# Mutating a minibinder against inorganic pyrophosphatase

The target is inorganic pyrophosphatase from *Agrobacterium fabrum*.

Target sequence: MRIDAISIGKNPPDDINVIVEVPVGGHPIKYEMDKDAGALIVDRFLYTPMTYPGNYGFVPHTLSDDGDPIDVLICNTRPLVPGCVINVRPIGVMIMEDDGGKDEKILAVPAPKLTQRYDKVHNYTDLPEITLKQIEHFFEHYKDLEPGKWVKMGGWQDVDVAKKLIVEAIERYKTQG

Starting binder sequence: SAEEEREFRRRQRVLWRQARAILARNPDFRFRLEMRKAFRRAFRRHRAEGGPETAEARFRRLVRLLLAFVRRYAARNGPGRTAELERFLERLLQ

Folding the sequences together gives this model.
């Protein structure tokens, strides 16, 4: 896969592309893209038997403060093939802290042209409360049995904050890239 | 200050570009993955520990963090693969 050849989307931050790394509901395997080789690597087998609560990936042509592209969790129920590209729109951002410091994950839904199921979802608060609790529970606990690893959830922020973070990551990529 | 922030970001950009070039020359994808994780941890720690400081002091603190995480990897896995990266980071502290 040529990651650099995959556009960020037609109208960022409202319309962005995500390269999927980990499918929703799959085996507890943490996949990660080697961005130099353009290949999906098995990072590790999770110690906990927990599965990702959404399709998880990153936005090409972005750079977060930690030196990697911005991370996205896609709130759809069908598992996506790892390595595929999906058009999404952001609906919020999850704030957390882990053993490596502060972290943010964009929450998104598939774009309207792919499905009408999320047409009434514009902010994370439009999702069922149990869905948000399941996402928080996964990220807080999925590393519990790994020595020295921990996660503390810092809550959710609105789609406007998520879009601002995406714009900042785009600009950082252009200047630091 | 805005000038200090801009200078720090410029130096960080050059550092990261050069470090990625060193990593890309190594065909070992496990090593590249682990080094990107080490850099991610250092950047996050550096951001969390920040306070009032000059661009120079801030940059040197970042380089020391990076070097510490790279050396931790070397202690577990042997020094051979990290040597070029360590020398690069050490030169930045000279």
């Amino acid at each position: 896969m040529r990651i650099d050849a995959i556009s960020i989307g037609k109208n960022p931050p409202d319309d962005i592309n995500v390269i999927v790394e980990v499918p929703v509901g799959g085996h507890p395997i943490k996949y990660e893209m080697d961005k130099d080789a353009g290949a999906l690597i098995v990072d590790r087998f999770l110690y906990t038997p927990m599965t990702y609560p959404g399709n998880y990936g990153f936005v090409p042509h972005t750079l977060s403060d930690d030196g990697d592209p911005i991370d996205v969790l896609i709130c759809n129920t069908r598992p996506l093939v790892p390595g595929c590209v999906i058009n999404v729109r952001p609906i919020g951002v999850m704030i957390m802290e882990d053993d490596g410091g502060k972290d943010e994950k964009i929450l998104a839904v598939p774009a309207p042209k792919l499905t009408q199921r999320y047409d009434k979802v514009h902010n994370y608060t439009d999702l069922p409360e149990i869905t948000l609790k399941q996402i928080e529970h996964f990220f807080e606990h999925y590393k519990d049995l790994e020595p020295g690893k921990w996660v503390k959830m810092g809550g959710w922020q609105d789609v406007d904050v998520a879009k601002k973070l995406i714009v900042e990551a785009i600009e950082r990529y252009k200047t630091q890239g | 200050s805005a000038e200090e922030e801009r200078e720090f970001r410029r130096r960080q950009r050059v550092l990261w570009r050069q470090a990625r070039a060193i990593l890309a020359r190594n065909p070992d994808f496990r090593f590249r993955l682990e080094m990107r994780k080490a850099f991610r941890r250092a950047f996050r720690r550096h951001r969390a520990e920040g306070g009032p400081e000059t661009a120079e002091a801030r940059f040197r603190r970042l380089v020391r963090l990076l070097l510490a995480f790279v050396r931790r990897y070397a202690a577990r896995n042997g020094p051979g693969r990290t040597a070029e990266l360590e020398r690069f980071l050490e030169r930045l502290l000279q």

Every structure and every change in binding described here comes from computation, not measurement.

## Trial 1: Q12K/F29H

Q12K/F29H on the binder sends predicted binding far above that of the starting sequence. Binder Q12 only grazes the target, whereas K12 forms a salt bridge with target D65 and hydrogen-bonds to its backbone. Binder H29 lies against target I41, as the phenylalanine does, and its polar ring adds a hydrogen bond to target D34. Both mutations give an acidic residue a partner, so either could contribute. This variant becomes the parent sequence.

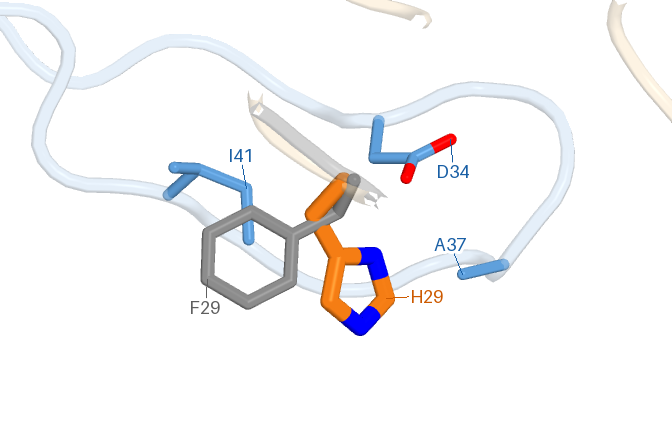
F29H beside target D34, A37 and I41, with the old side chain gray, the new one orange and target residues blue. Only one of the repeated predictions is pictured each time, with dashes for its possible hydrogen bonds; some don't hold up in repeat predictions, and the text doesn't count them.

## Trial 2: K37Y/R44Y

The modelled interaction of the K37Y/R44Y variant loses a great deal of strength against the parent sequence. In the parent, binder K37 pairs with target D43, and binder R44 with target D66, D98 and D103. The variant cannot be placed reliably, so the tyrosines' contacts are unknown. Neutral, bulky rings may suit these acidic sites poorly. Neither mutation is kept.

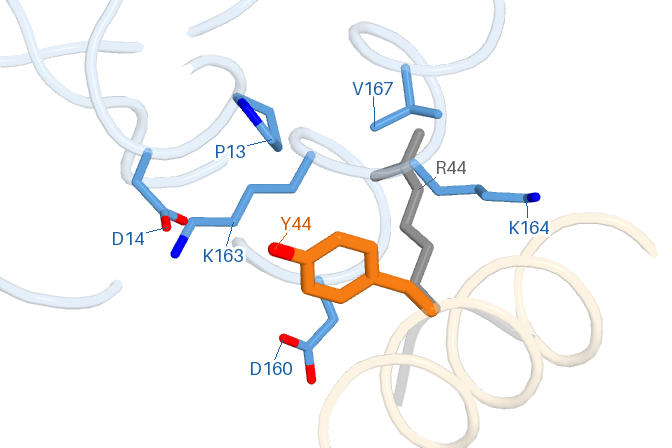
R44Y, with the old binder overlaid on the new pose, and target P13, D14, D160, K163, K164 and V167.

## Trial 3: R13G/W16R

Set against the parent sequence, R13G/W16R is about equal in predicted binding. Glycine gives up binder R13's hydrogen bond to the target T175 backbone and its packing against T175 and Q176. Binder R16 reproduces the tryptophan's contacts, resting against target L63 and G67 and hydrogen-bonding to the G67 backbone. This suggests that R13 contributes little and that another large hydrogen-bond donor can serve at position 16. The parent stays.

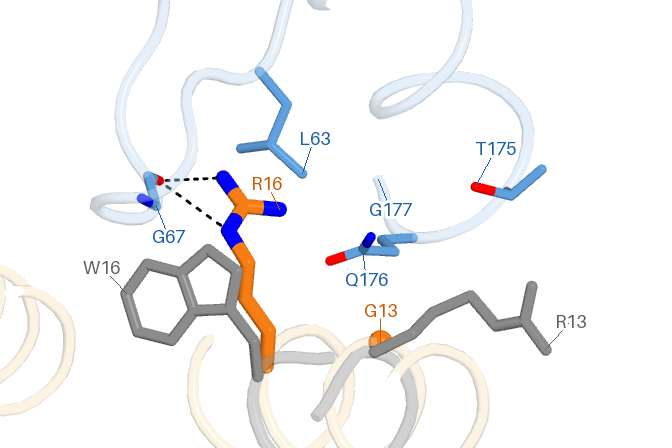
W16R and R13G with target L63, G67, T175, Q176 and G177.

## Trial 4: R9D/K12N

After R9D/K12N, predicted affinity is lower than the parent's. Binder R9 has no stable partner here, while the new D9 and N12 both hydrogen-bond to target Q176. However, binder K12's salt bridge and backbone hydrogen bond with target D65 disappear. Bonds to a neutral glutamine may be a poor exchange, and the added negative charge may be unwelcome near an acidic loop. Both mutations are dropped.

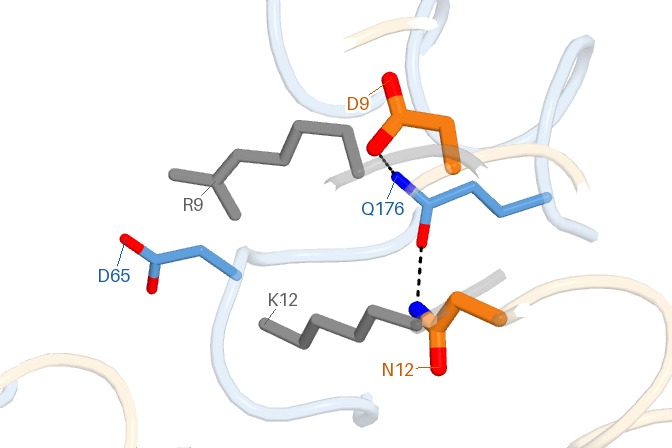
K12N and R9D with target D65 and Q176.

## Trial 5: R30K/R36T

Per the model, binding after R30K/R36T moves sharply downward from the parent sequence. Binder K30 retains the arginine's salt bridge and backbone hydrogen bond with target D43, but loses the bond to target V42. Short, neutral T36 cannot replace binder R36's salt bridge with target D68. The whole binder also shifts, and its K12 lets go of target D65. The arginines may help set the binder's orientation, though their effects are not separated. The parent is retained.

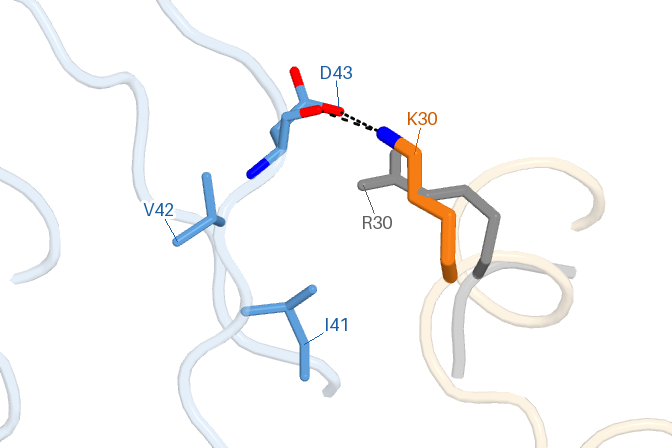
R30K beside target I41, V42 and D43.

## Trial 6: R17D/R41F

Swap in R17D/R41F and the design is expected to bind more weakly than the parent. Binder D17 hydrogen-bonds to target Q176, which R17 only brushes. Binder F41 lies against target D99 and G100 but cannot form R41's salt bridge with D99. The pair makes the binder less positive, a plausible handicap against so many aspartates. Neither mutation is carried forward.

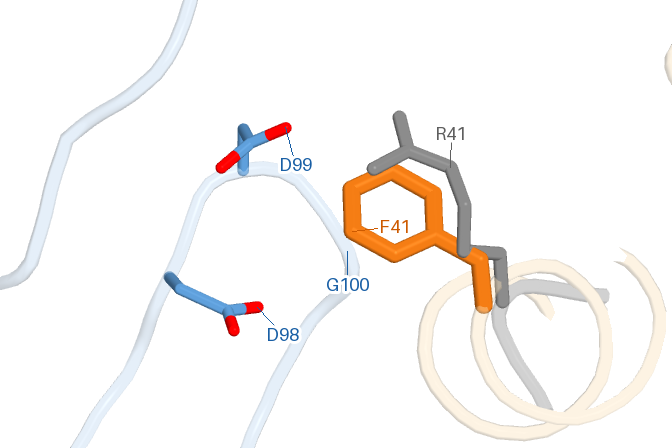
R41F with target D98, D99 and G100.

## Trial 7: H29S/R30Q

H29S/R30Q on the binder leaves predicted binding roughly level with the parent sequence. Binder S29 preserves the histidine's hydrogen bond to target D34 and its contact with target I41. Binder Q30 still bonds to the target V42 backbone but loses the arginine's interactions with D43. That salt bridge may be dispensable, perhaps because binder K37 also engages target D43. The parent is unchanged.

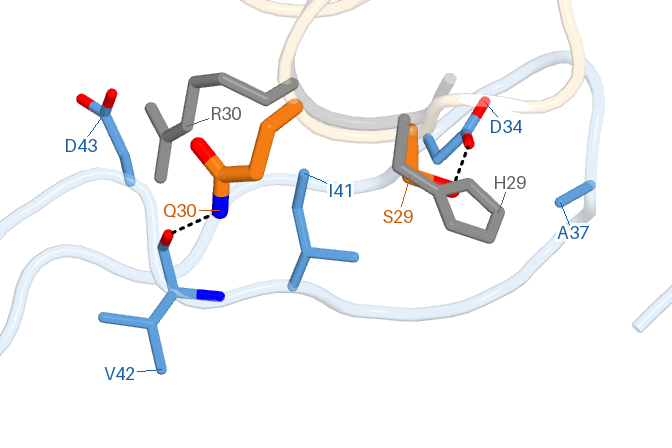
H29S and R30Q with target D34, A37, I41, V42 and D43.

## Trial 8: A24N/R41N

The computed interaction of the A24N/R41N variant loses strength against the parent sequence. Binder N24 gains a hydrogen bond to target D36, which alanine scarcely reaches. Binder N41 stays against target G100 but lacks the salt bridge to D99. As with R41F, lost positive charge is a possible cause, although neither replacement is tested alone. The variant is set aside.

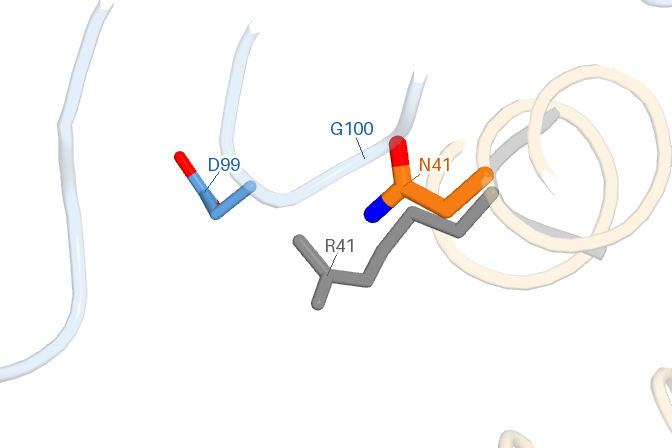
R41N beside target D99 and G100.

## Trial 9: R13F/A38L

Compared with the parent sequence, R13F/A38L shows superior predicted binding. Binder R13 contacts target T175 and Q176, while F13 settles against L63, D65, R172 and Q176. An aromatic ring can cover a leucine and the carbon portions of polar side chains, which may outweigh the lost hydrogen bond to target T175. Binder position 38 has no lasting target contact before or after, though an indirect contribution is possible. Both mutations join the parent sequence.

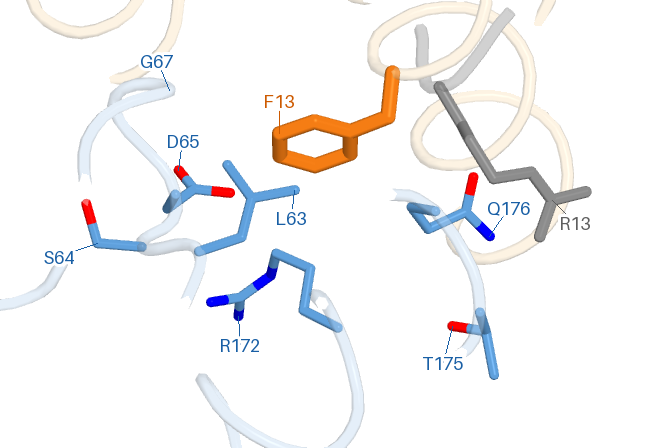
R13F among target L63, D65, R172, T175 and Q176.

## Trial 10: R10H/R44Y

After R10H/R44Y, computed affinity is much lower than the parent's. Binder position 10 only skims target Q176 with either side chain. Binder Y44 hydrogen-bonds to target E97 and touches G101 and K102, but forfeits the arginine's salt bridges to target D66, D98 and D103. Since both variants containing R44Y fall steeply, tyrosine probably fits this site badly. The parent stands.

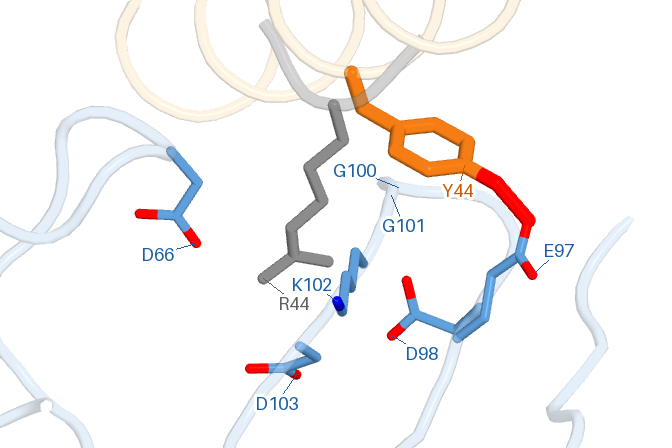
R44Y with target D66, E97, D98, G101, K102 and D103.

## Trial 11: W16Q/F43N

In the model, W16Q/F43N moves binding far below that of the parent sequence. Binder W16 and F43 both cover target G67, where the lack of a side chain lets rings approach the backbone. Binder Q16 makes no persistent contact, and N43 hydrogen-bonds to the target D66 backbone but leaves G67. Binder F13 also slips off target L63 and D65. Lost packing along this loop is the likely cause, and the mutations are discarded.

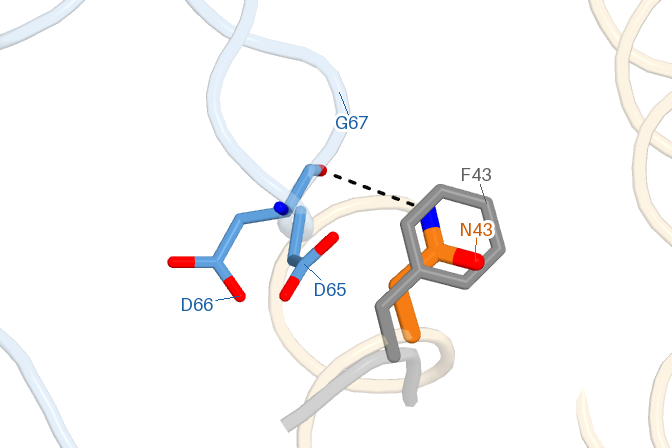
F43N beside target D65, D66 and G67.

## Trial 12: F13W/R44N

Swap in F13W/R44N and the design is predicted to bind much like the parent. Binder W13 keeps the phenylalanine's contacts, reaches target G67 and hydrogen-bonds to target Q176. Binder N44 trades the arginine's salt bridges for a hydrogen bond to the target G100 backbone. Tryptophan may offset a loss at position 44, or a small polar residue may simply fit there better than tyrosine. The parent sequence remains.

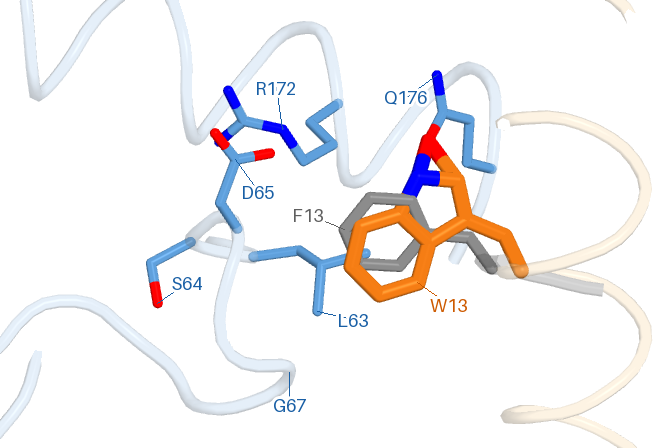
F13W among target L63, D65, G67, R172 and Q176.

## Trial 13: R9A/H46V

R9A/H46V on the binder raises predicted binding over the parent sequence. In the current parent, binder R9 forms a salt bridge with target D65, whereas A9 only grazes target Q176. Binder position 46, in a loop, holds no target residue as either histidine or valine. The contacts do not explain the gain. Both mutations are carried forward.

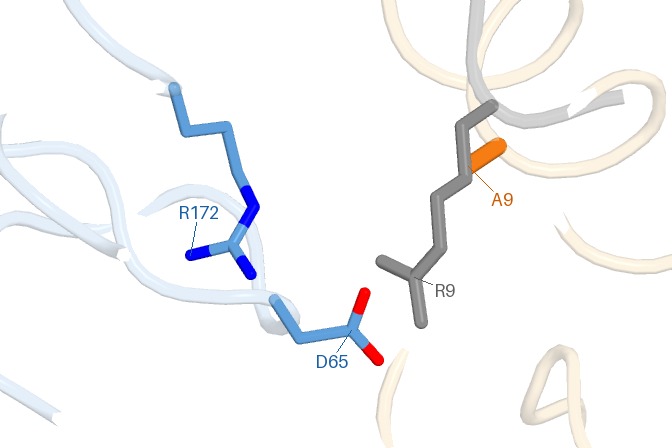
R9A with target D65 and R172.

## Trial 14: H29P/E84A

The modelled interaction of the H29P/E84A variant keeps about the strength of the parent sequence. Binder H29 now contacts target D34 and I41 only lightly, and P29 rests against D34, so there may be little to lose. Binder position 84, on the fourth helix, engages the target in neither form. The mutations are not adopted.

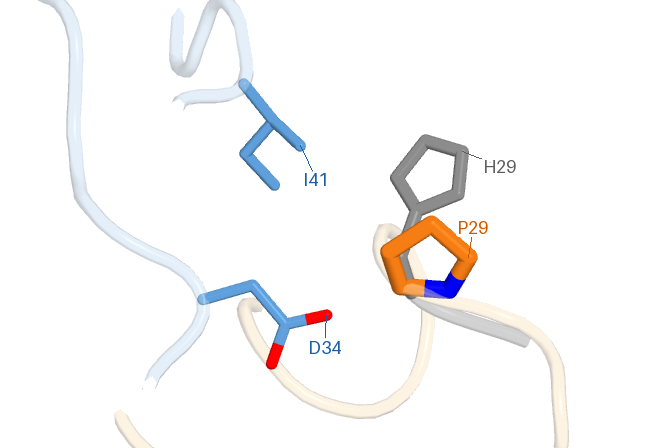
H29P beside target D34 and I41.

## The resulting design

The best design comes from trial 13 and carries R9A/Q12K/R13F/F29H/A38L/H46V. It is predicted to bind far better than the starting sequence, with a confidently modelled interface.

Final binder sequence: SAEEEREFARRKFVLWRQARAILARNPDHRFRLEMRKLFRRAFRRVRAEGGPETAEARFRRLVRLLLAFVRRYAARNGPGRTAELERFLERLLQ

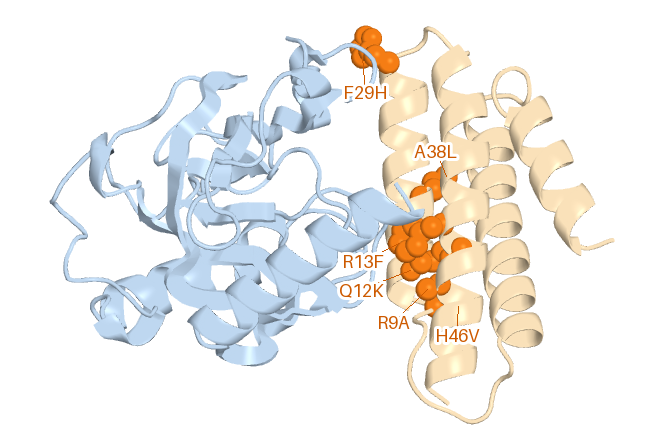
The final complex, with the target pale blue, the binder pale orange and side chains that differ from the start as orange spheres.

## What this target wants from a binder

The predictions favor long, positive side chains facing the target's acidic surface. Binder K12 and R47 pair with target D65, binder R36 and R40 with target D68, and binder R44 with target D66, D98 and D103. Binder R30 and K37 meet target D43, and binder R32 meets target D34 and D36.

They also favor broad packing on the target loop from L63 to G67: an aromatic ring at binder position 13, a large hydrogen-bond donor at 16 and probably a ring at 43. Binder L33, never varied, supplies nonpolar contact with target I41. Binder position 29 appears tolerant.

The predictions argue against tyrosine at binder position 44, against shrinking 16 and 43 together, and, less certainly, against removing positive charge at 12, 36, 37 or 41. Because all mutations come in pairs, each single-position preference remains an inference.